Interviewer: The target is the calcium/calmodulin-dependent protein kinase II association-domain domain-containing protein from the PVC group.

Its sequence is: MKILLLSWFYCLIPFCIAQSGTGTEERIKELNDYWAEVSRSVREGDFQGYKATCHKEGVLVSGTNNSSYPLSDALVRWKKDFTATKEGKMKASVEFRFSKRISDPTTAHETGIFLYSSGDSGENLKKEYIHFQALLVKIKGGWKIMMEYQKSKASQVEWNKLAVK

The starting minibinder is: MSERWKEKLEELDELIEEVEDDIPSKYVLAEAKLIVEQYEEEGTLTLEEAKEKLNDVIEVAKIAEPKFSKAKPKLIQILER

Predicted structure:
């Protein structure tokens, strides 16, 4: 019976299909597209693309350093890495896996682990697994990150337990 | 317990109107409201999950002073009760 979960919930199927799936599924797709764009912009060294994923008043928060600063300041520091990546002098990538995602039409709170990989010419890539939370807001122009909380270091074991979404 | 969480929603709505022109404060309050709504109204969070997420919101607000300064004192008061 639990193996056939969907059939169990659809005694009056038209209602469930109309309400429970479409809006939530569309929003998850929008959010997945958002994170795919973040990953693409890092991998391709697309600084303007990455900047466009950030709210202009966004904040980066470090739990390990007990510090915060504007995302705009981080963008200034990161620009040369994006340039080096675009020119092929550096390799960088970021992947996201989520443990808990909640959202409404204009706000998302996404909890998970990101894996950032970087290195010169790509031989011995340094990997960082970070527990993170993201506050995303949907404004004119789409979803933007308003707050990125890099909470603490994660392990590869913890990363392996999360499903790719 | 449920009554206390409904009170959190009402207080967060009031505070959002109070700080609507301080964009970082407005959105950290919207985050807190989302968490409370997902627990209280939508049932998509367990109590433990909601408490964990709200504790992280409080921690962010403490670390990120003064960026959330208009919202921080009342936000912490609302969430810790």
């Amino acid at each position: 019976m639990k193996i056939l979960l969907l059939s169990w919930f659809y005694c009056l199927i038209p209602f469930c299909i109309a309400q429970s799936g479409t809006g939530t599924e569309e929003r998850i797709k929008e959010l997945n597209d958002y994170w795919a764009e973040v990953s693409r912009s890092v991998r391709e060294g697309d600084f303007q693309g990455y900047k466009a994923t950030c709210h202009k008043e966004g904040v980066l928060v470090s739990g390990t350093n007990n510090s915060s600063y504007p995302l705009s300041d981080a963008l200034v520091r990161w620009k040369k890495d994006f340039t080096a990546t675009k020119e092929g002098k550096m390799k960088a990538s970021v992947e996201f896996r989520f443990s808990k995602r909640i959202s409404d039409p204009t706000t998302a709170h996404e909890t998970g682990i990101f894996l950032y990989s970087s290195g010169d010419s790509g031989e011995n890539l340094k990997k960082e697994y970070i527990h993170f939370q993201a506050l995303l807001v949907k404004i004119k122009g789409g979803w933007k990150i308003m707050m990125e909380y890099q909470k603490s270091k994660a392990s590869q074991v913890e990363w392996n337990k999360l499903a790719v979404k | 317990m449920s009554e206390r969480w409904k009170e959190k929603l009402e207080e967060l709505d009031e505070l959002i109107e109070e700080v609507e022109d301080d964009i970082p404060s407005k959105y950290v309050l919207a985050e807190a409201k989302l968490i409370v709504e997902q627990y209280e109204e939508e049932g998509t969070l367990t109590l433990e999950e909601a408490k964990e997420k709200l504790n992280d919101v409080i921690e962010v607000a403490k670390i990120a002073e003064p960026k959330f300064s208009k919202a921080k004192p009342k936000l912490i008061q609302i969430l810790e009760r």

Designer: All structures and binding outcomes here are computed predictions, not measurements.

Interviewer: What does K53L, in the binder's third helix, do?

Designer: It is predicted to bind more tightly and becomes the incumbent. The lysine lies against target K100, I102 and H109 and hydrogen bonds to H109 and T111. Leucine keeps only the packing against H109. Binder T44 also loses its backbone hydrogen bond to target K100, and binder D56 leaves target Y149. Plausibly, removing a partly buried positive charge beside K100 outweighs those losses.

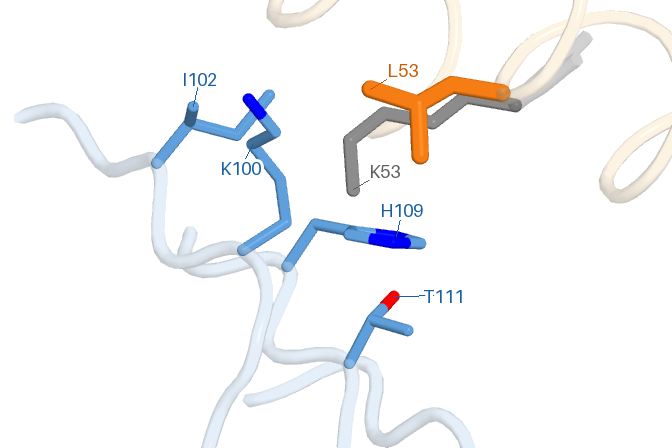
K53L, with the old side chain gray, the new one orange, and target K100, I102, H109 and T111 blue. Each close-up shows one of several predicted models, with close polar atoms joined by dashes; the text counts only contacts that most of the models share.

Interviewer: How about L34K, in the second helix?

Designer: Predicted binding is far weaker, so the leucine stays. It nestles among target I102, S103, D104, T107 and A108, of which lysine reaches only I102 and D104. Binder P24 and L53 also come away from target M146 and H109, respectively. I infer that this site suits a compact nonpolar group, despite the nearby aspartate.

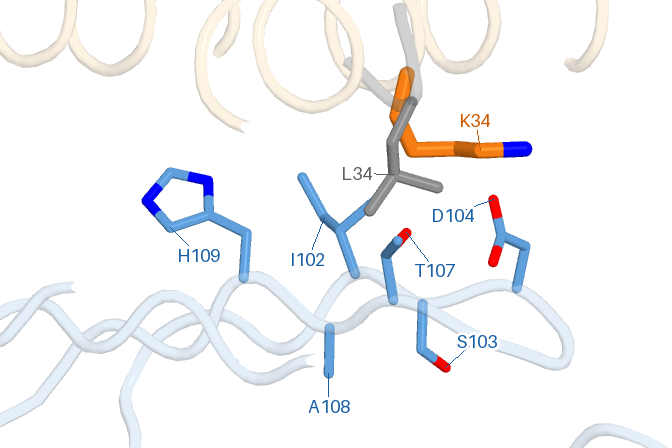
L34K among target I102, S103, D104, T107, A108 and H109.

Interviewer: And L34N at the same position?

Designer: That variant is also expected to bind far more weakly and is dropped. Asparagine only grazes target I102, D104 and T107, and binder P24 again loses target M146. Although branched like leucine, it is polar, and probably pays for shedding water without packing well in return.

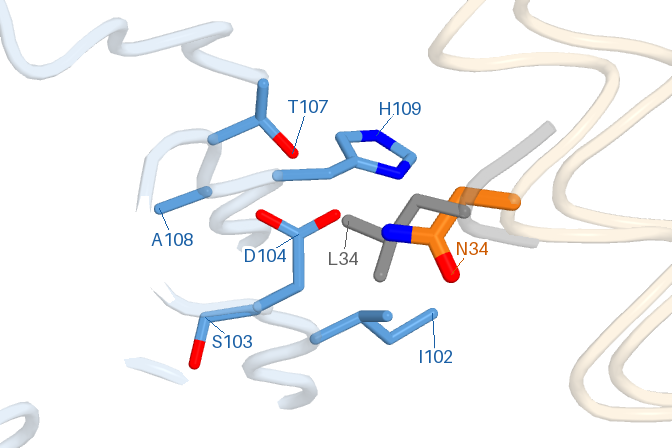
L34N with target I102, S103, D104, T107, A108 and H109.

Interviewer: What happens with D56E, in the third helix?

Designer: Predicted binding is about the same, and D56 remains. Either acid hydrogen bonds to target Q133 and forms a salt bridge with target K151, though glutamate loses the packing against Q133. These polar pairings seem to tolerate a longer side chain.

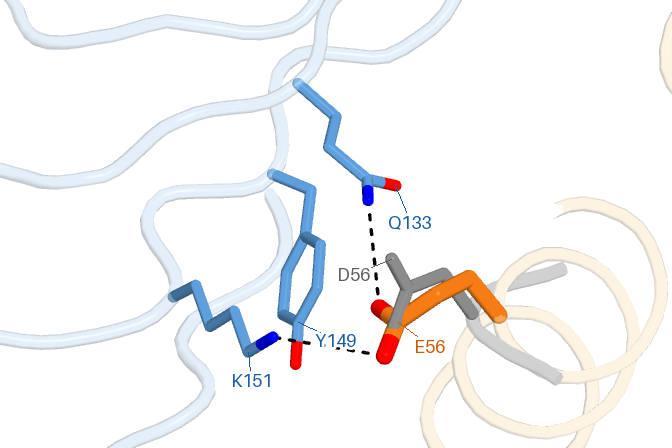
D56E beside target Q133, Y149 and K151.

Interviewer: What about A30H, in the second helix?

Designer: It makes no real difference to modelled binding, so alanine is kept. Both side chains merely brush target T107. The added ring apparently finds no further surface to rest on.

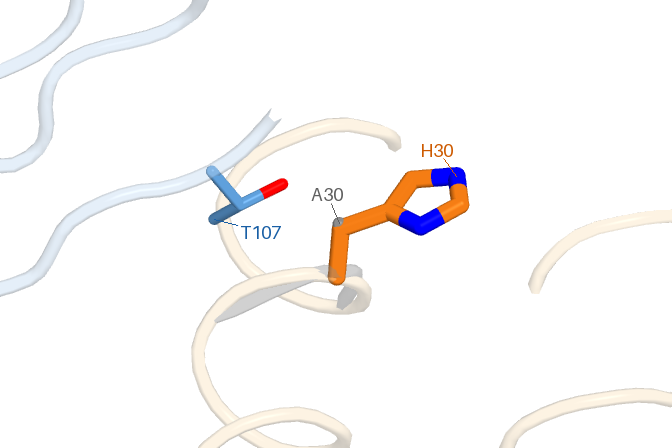
A30H near target T107.

Interviewer: How does Q38E, further along that helix, fare?

Designer: It ties with the incumbent in predicted binding and is not adopted. Glutamine and glutamate have nearly the same shape, and both lean on target I102, which suggests that the contact depends more on shape than on charge.

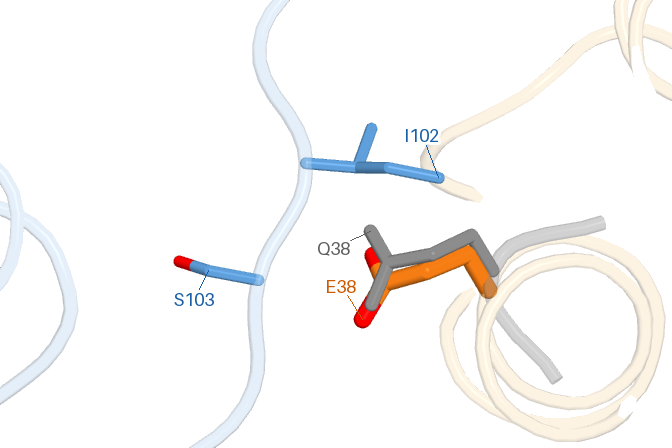
Q38E next to target I102 and S103.

Interviewer: And K67F, at the end of the third helix?

Designer: Tighter binding is predicted, and this swap joins K53L in the incumbent. The lysine it replaces has no lasting contact with the target, whereas phenylalanine settles against target V59, S68, Y69 and P70. Engaging that patch may account for the gain, though removing the positive charge could also contribute.

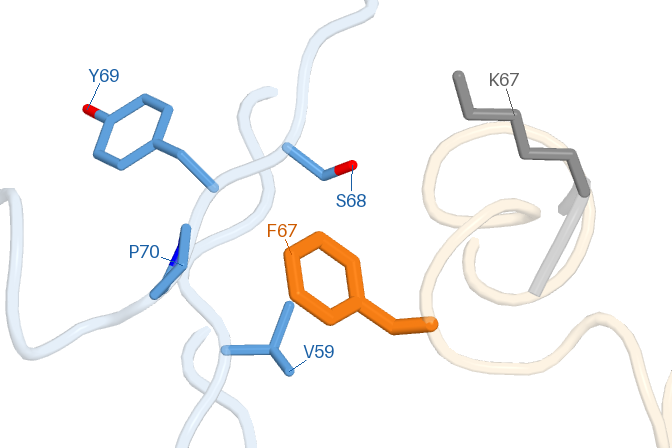
K67F with target V59, S68, Y69 and P70, the old binder overlaid on the new pose.

Interviewer: What comes of V28L, in the second helix?

Designer: This variant is predicted to bind more tightly, so V28L is carried forward too. The contacts don't explain why, since valine and leucine both only skim target L135. Leucine generally suits a helix better than valine does, so the benefit might lie within the binder itself.

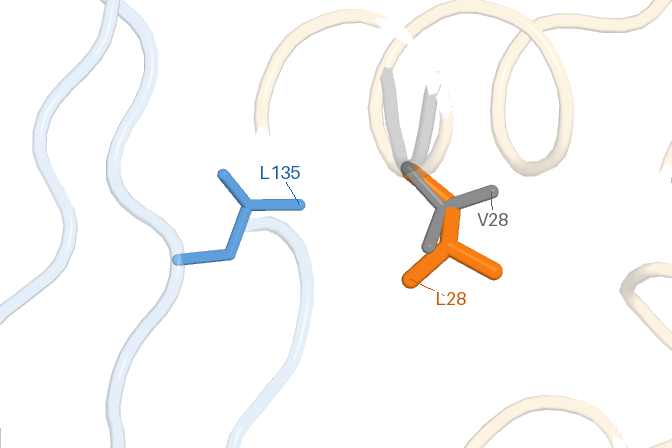
V28L near target L135.

Interviewer: Back at binder position 53, what does L53F do?

Designer: Computed binding holds level, and leucine stays. Phenylalanine keeps the contact with target H109 and adds target K100. Elsewhere, binder E49 now rests against K100, and binder F68 against target V59. Since the extra contacts bring no clear benefit, being nonpolar may matter more here than size.

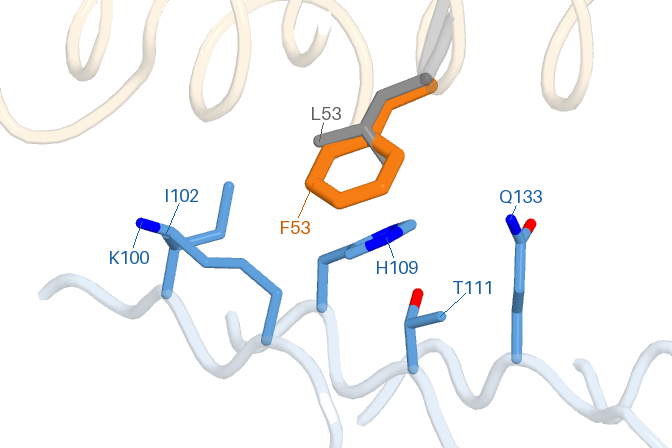
L53F among target K100, I102, H109, T111 and Q133.

Interviewer: How about A64N, in the third helix?

Designer: It is predicted to bind more weakly and is set aside. Alanine's methyl group sits against target V61, while asparagine makes no consistent contact, and binder I63 loses target Y149. A larger, polar group probably fits poorly where the helix approaches this nonpolar surface.

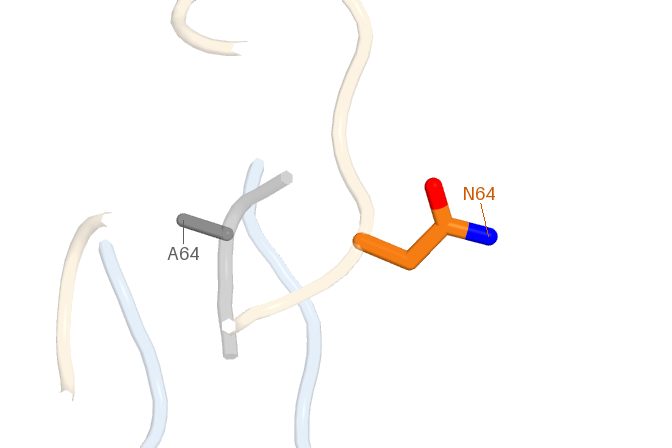
A64N, with the old binder overlaid on the new pose and no target residue near enough to draw.

Interviewer: What is the result for F67E?

Designer: Expected binding is essentially unchanged, and the incumbent keeps phenylalanine. Glutamate gives up target Y69 and P70 but still touches V59 and hydrogen bonds to S68. Meanwhile, binder F68 picks up target V59 and M147, which may compensate. An aromatic ring at binder position 67 therefore seems to be just one way of occupying this patch.

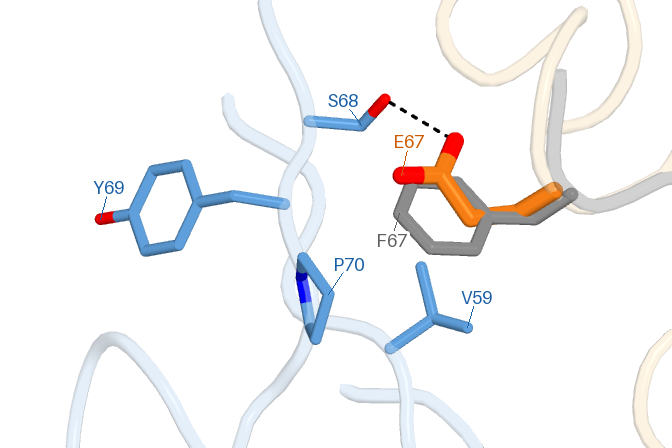
F67E beside target V59, S68, Y69 and P70.

Interviewer: And E31L, in the second helix?

Designer: The variant is modelled as binding about equally well, so E31 is retained. Leucine preserves the packing against target H109 and L135 but cannot make glutamate's hydrogen bond to H109, and binder L53 loses touch with that histidine. The hydrogen bond looks dispensable, perhaps because leucine is easier to bury.

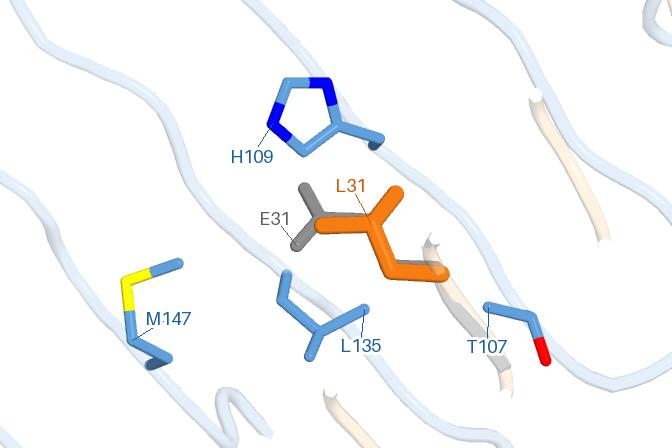
E31L with target T107, H109, L135 and M147.

Interviewer: What does L34I do?

Designer: It leaves predicted affinity about where it was, and leucine is kept. Isoleucine misses target S103 but still covers I102, D104, T107 and A108. Unlike lysine or asparagine, it matches leucine in both size and nonpolar character, which appears to be what this site needs.

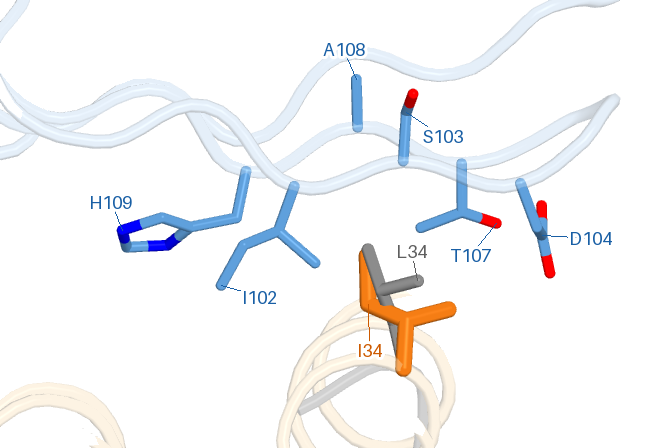
L34I amid target I102, S103, D104, T107, A108 and H109.

Interviewer: And L34Y?

Designer: The prediction is for much weaker binding, so the incumbent stands. Tyrosine reaches target H109 and hydrogen bonds to the backbone of target S103, but abandons T107 and A108. Binder Q38 and L45 also lose their hold on target I102. The ring is probably too bulky, and a new hydrogen bond does not make up for the disturbed packing.

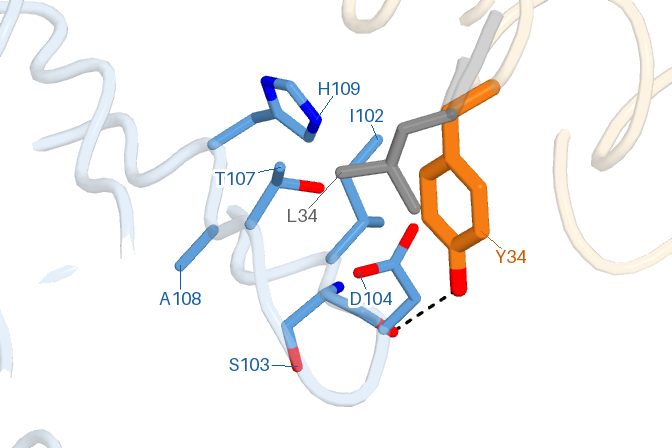
L34Y alongside target I102, S103, D104, T107, A108 and H109.

Interviewer: How does A30E compare?

Designer: Modelled binding hardly moves, and alanine remains. Like alanine and histidine, glutamate makes only glancing contact with target T107. With small, aromatic and acidic side chains all faring alike, this position seems peripheral to the interface.

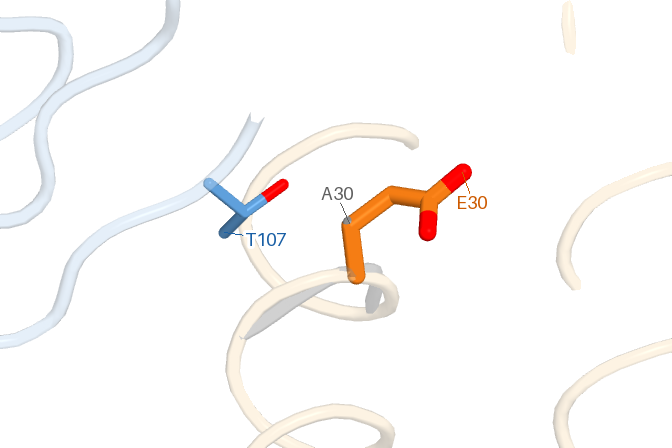
A30E beside target T107.

Interviewer: What about E37R, a charge reversal in the second helix?

Designer: No clear change in binding is predicted, and the swap is left out. The glutamate sits near target D104, another negative charge. Arginine removes that pairing but finds no stable partner on the target. The repulsion may be mild to begin with, perhaps because water screens it.

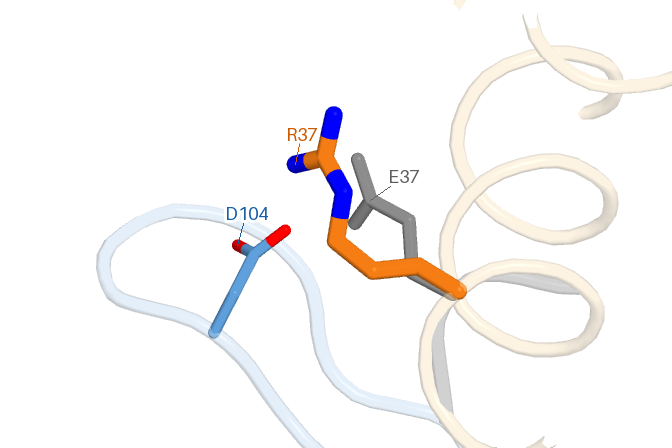
E37R with target D104.

Interviewer: What happens with I23Y, early in that helix?

Designer: It is expected to bind about as tightly as the incumbent, which keeps isoleucine. That residue touches target E57 and M146, while tyrosine touches only E57. Neither the extra bulk nor this particular contact with M146 appears decisive.

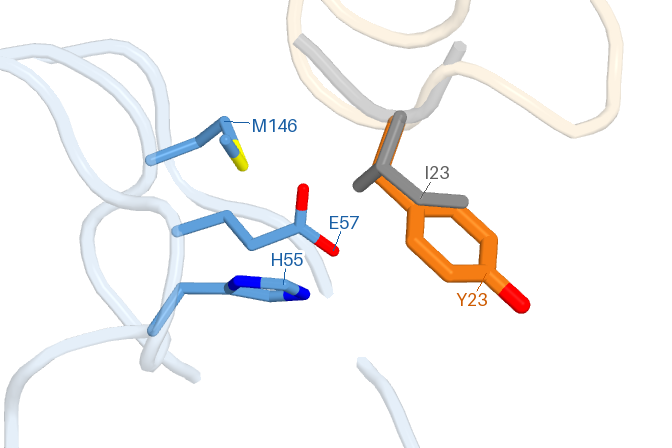
I23Y near target H55, E57 and M146.

Interviewer: And I63L, in the third helix?

Designer: The two are comparable in predicted binding, so isoleucine stays. Both rest on target V61, N66 and Y149. The leucine variant loses target S67 and gains a hydrogen bond from its own backbone to target S68. Either branched nonpolar side chain seems to fill the space adequately.

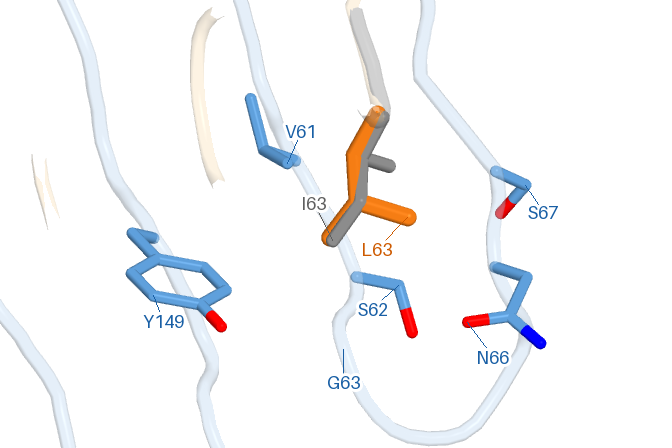
I63L among target V61, S62, G63, N66, S67 and Y149.

Interviewer: Which design comes out best overall?

Designer: K53L+K67F+V28L, which is predicted to bind far more tightly than the start, with a confidently modelled interface.

Its sequence is: MSERWKEKLEELDELIEEVEDDIPSKYLLAEAKLIVEQYEEEGTLTLEEAKELLNDVIEVAKIAEPFFSKAKPKLIQILER

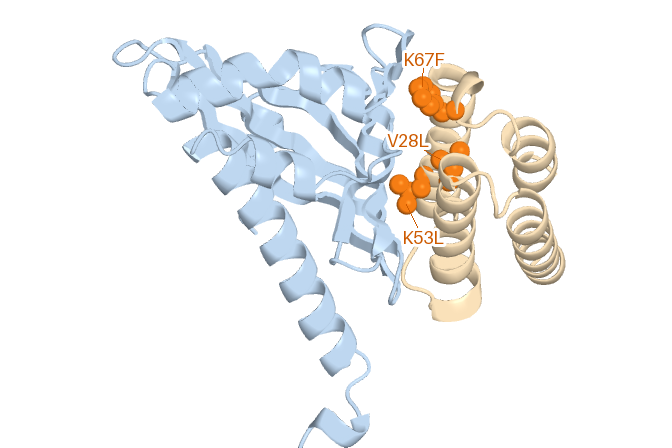
The final complex, with the target pale blue, the binder pale orange and the side chains that differ from the start as orange spheres.

Interviewer: So what does this target want from a binder?

Designer: The predictions favor two helices laying mostly nonpolar side chains across the target's strands. Binder position 34 is the most demanding of those varied: it wants leucine or isoleucine against target I102, T107 and A108. Binder position 53 prefers leucine or phenylalanine beside target H109. At binder position 67, phenylalanine or glutamate can engage target V59 and S68. Alanine suits binder position 64, facing target V61, and leucine is favored over valine at binder position 28 despite making little contact.

Around these, binder position 56 accepts either acid opposite target Q133 and K151, position 63 takes isoleucine or leucine, and position 31 takes glutamate or leucine. Binder Y27 and V60 also pack against the target, though no variant probes them. The swaps at binder positions 23, 30, 37 and 38 make little difference.

The predictions argue against lysine, asparagine or tyrosine at binder position 34, asparagine at 64, and lysine at 53 or 67. On this surface, they tend to favor a side chain that fits over one that merely adds a hydrogen bond.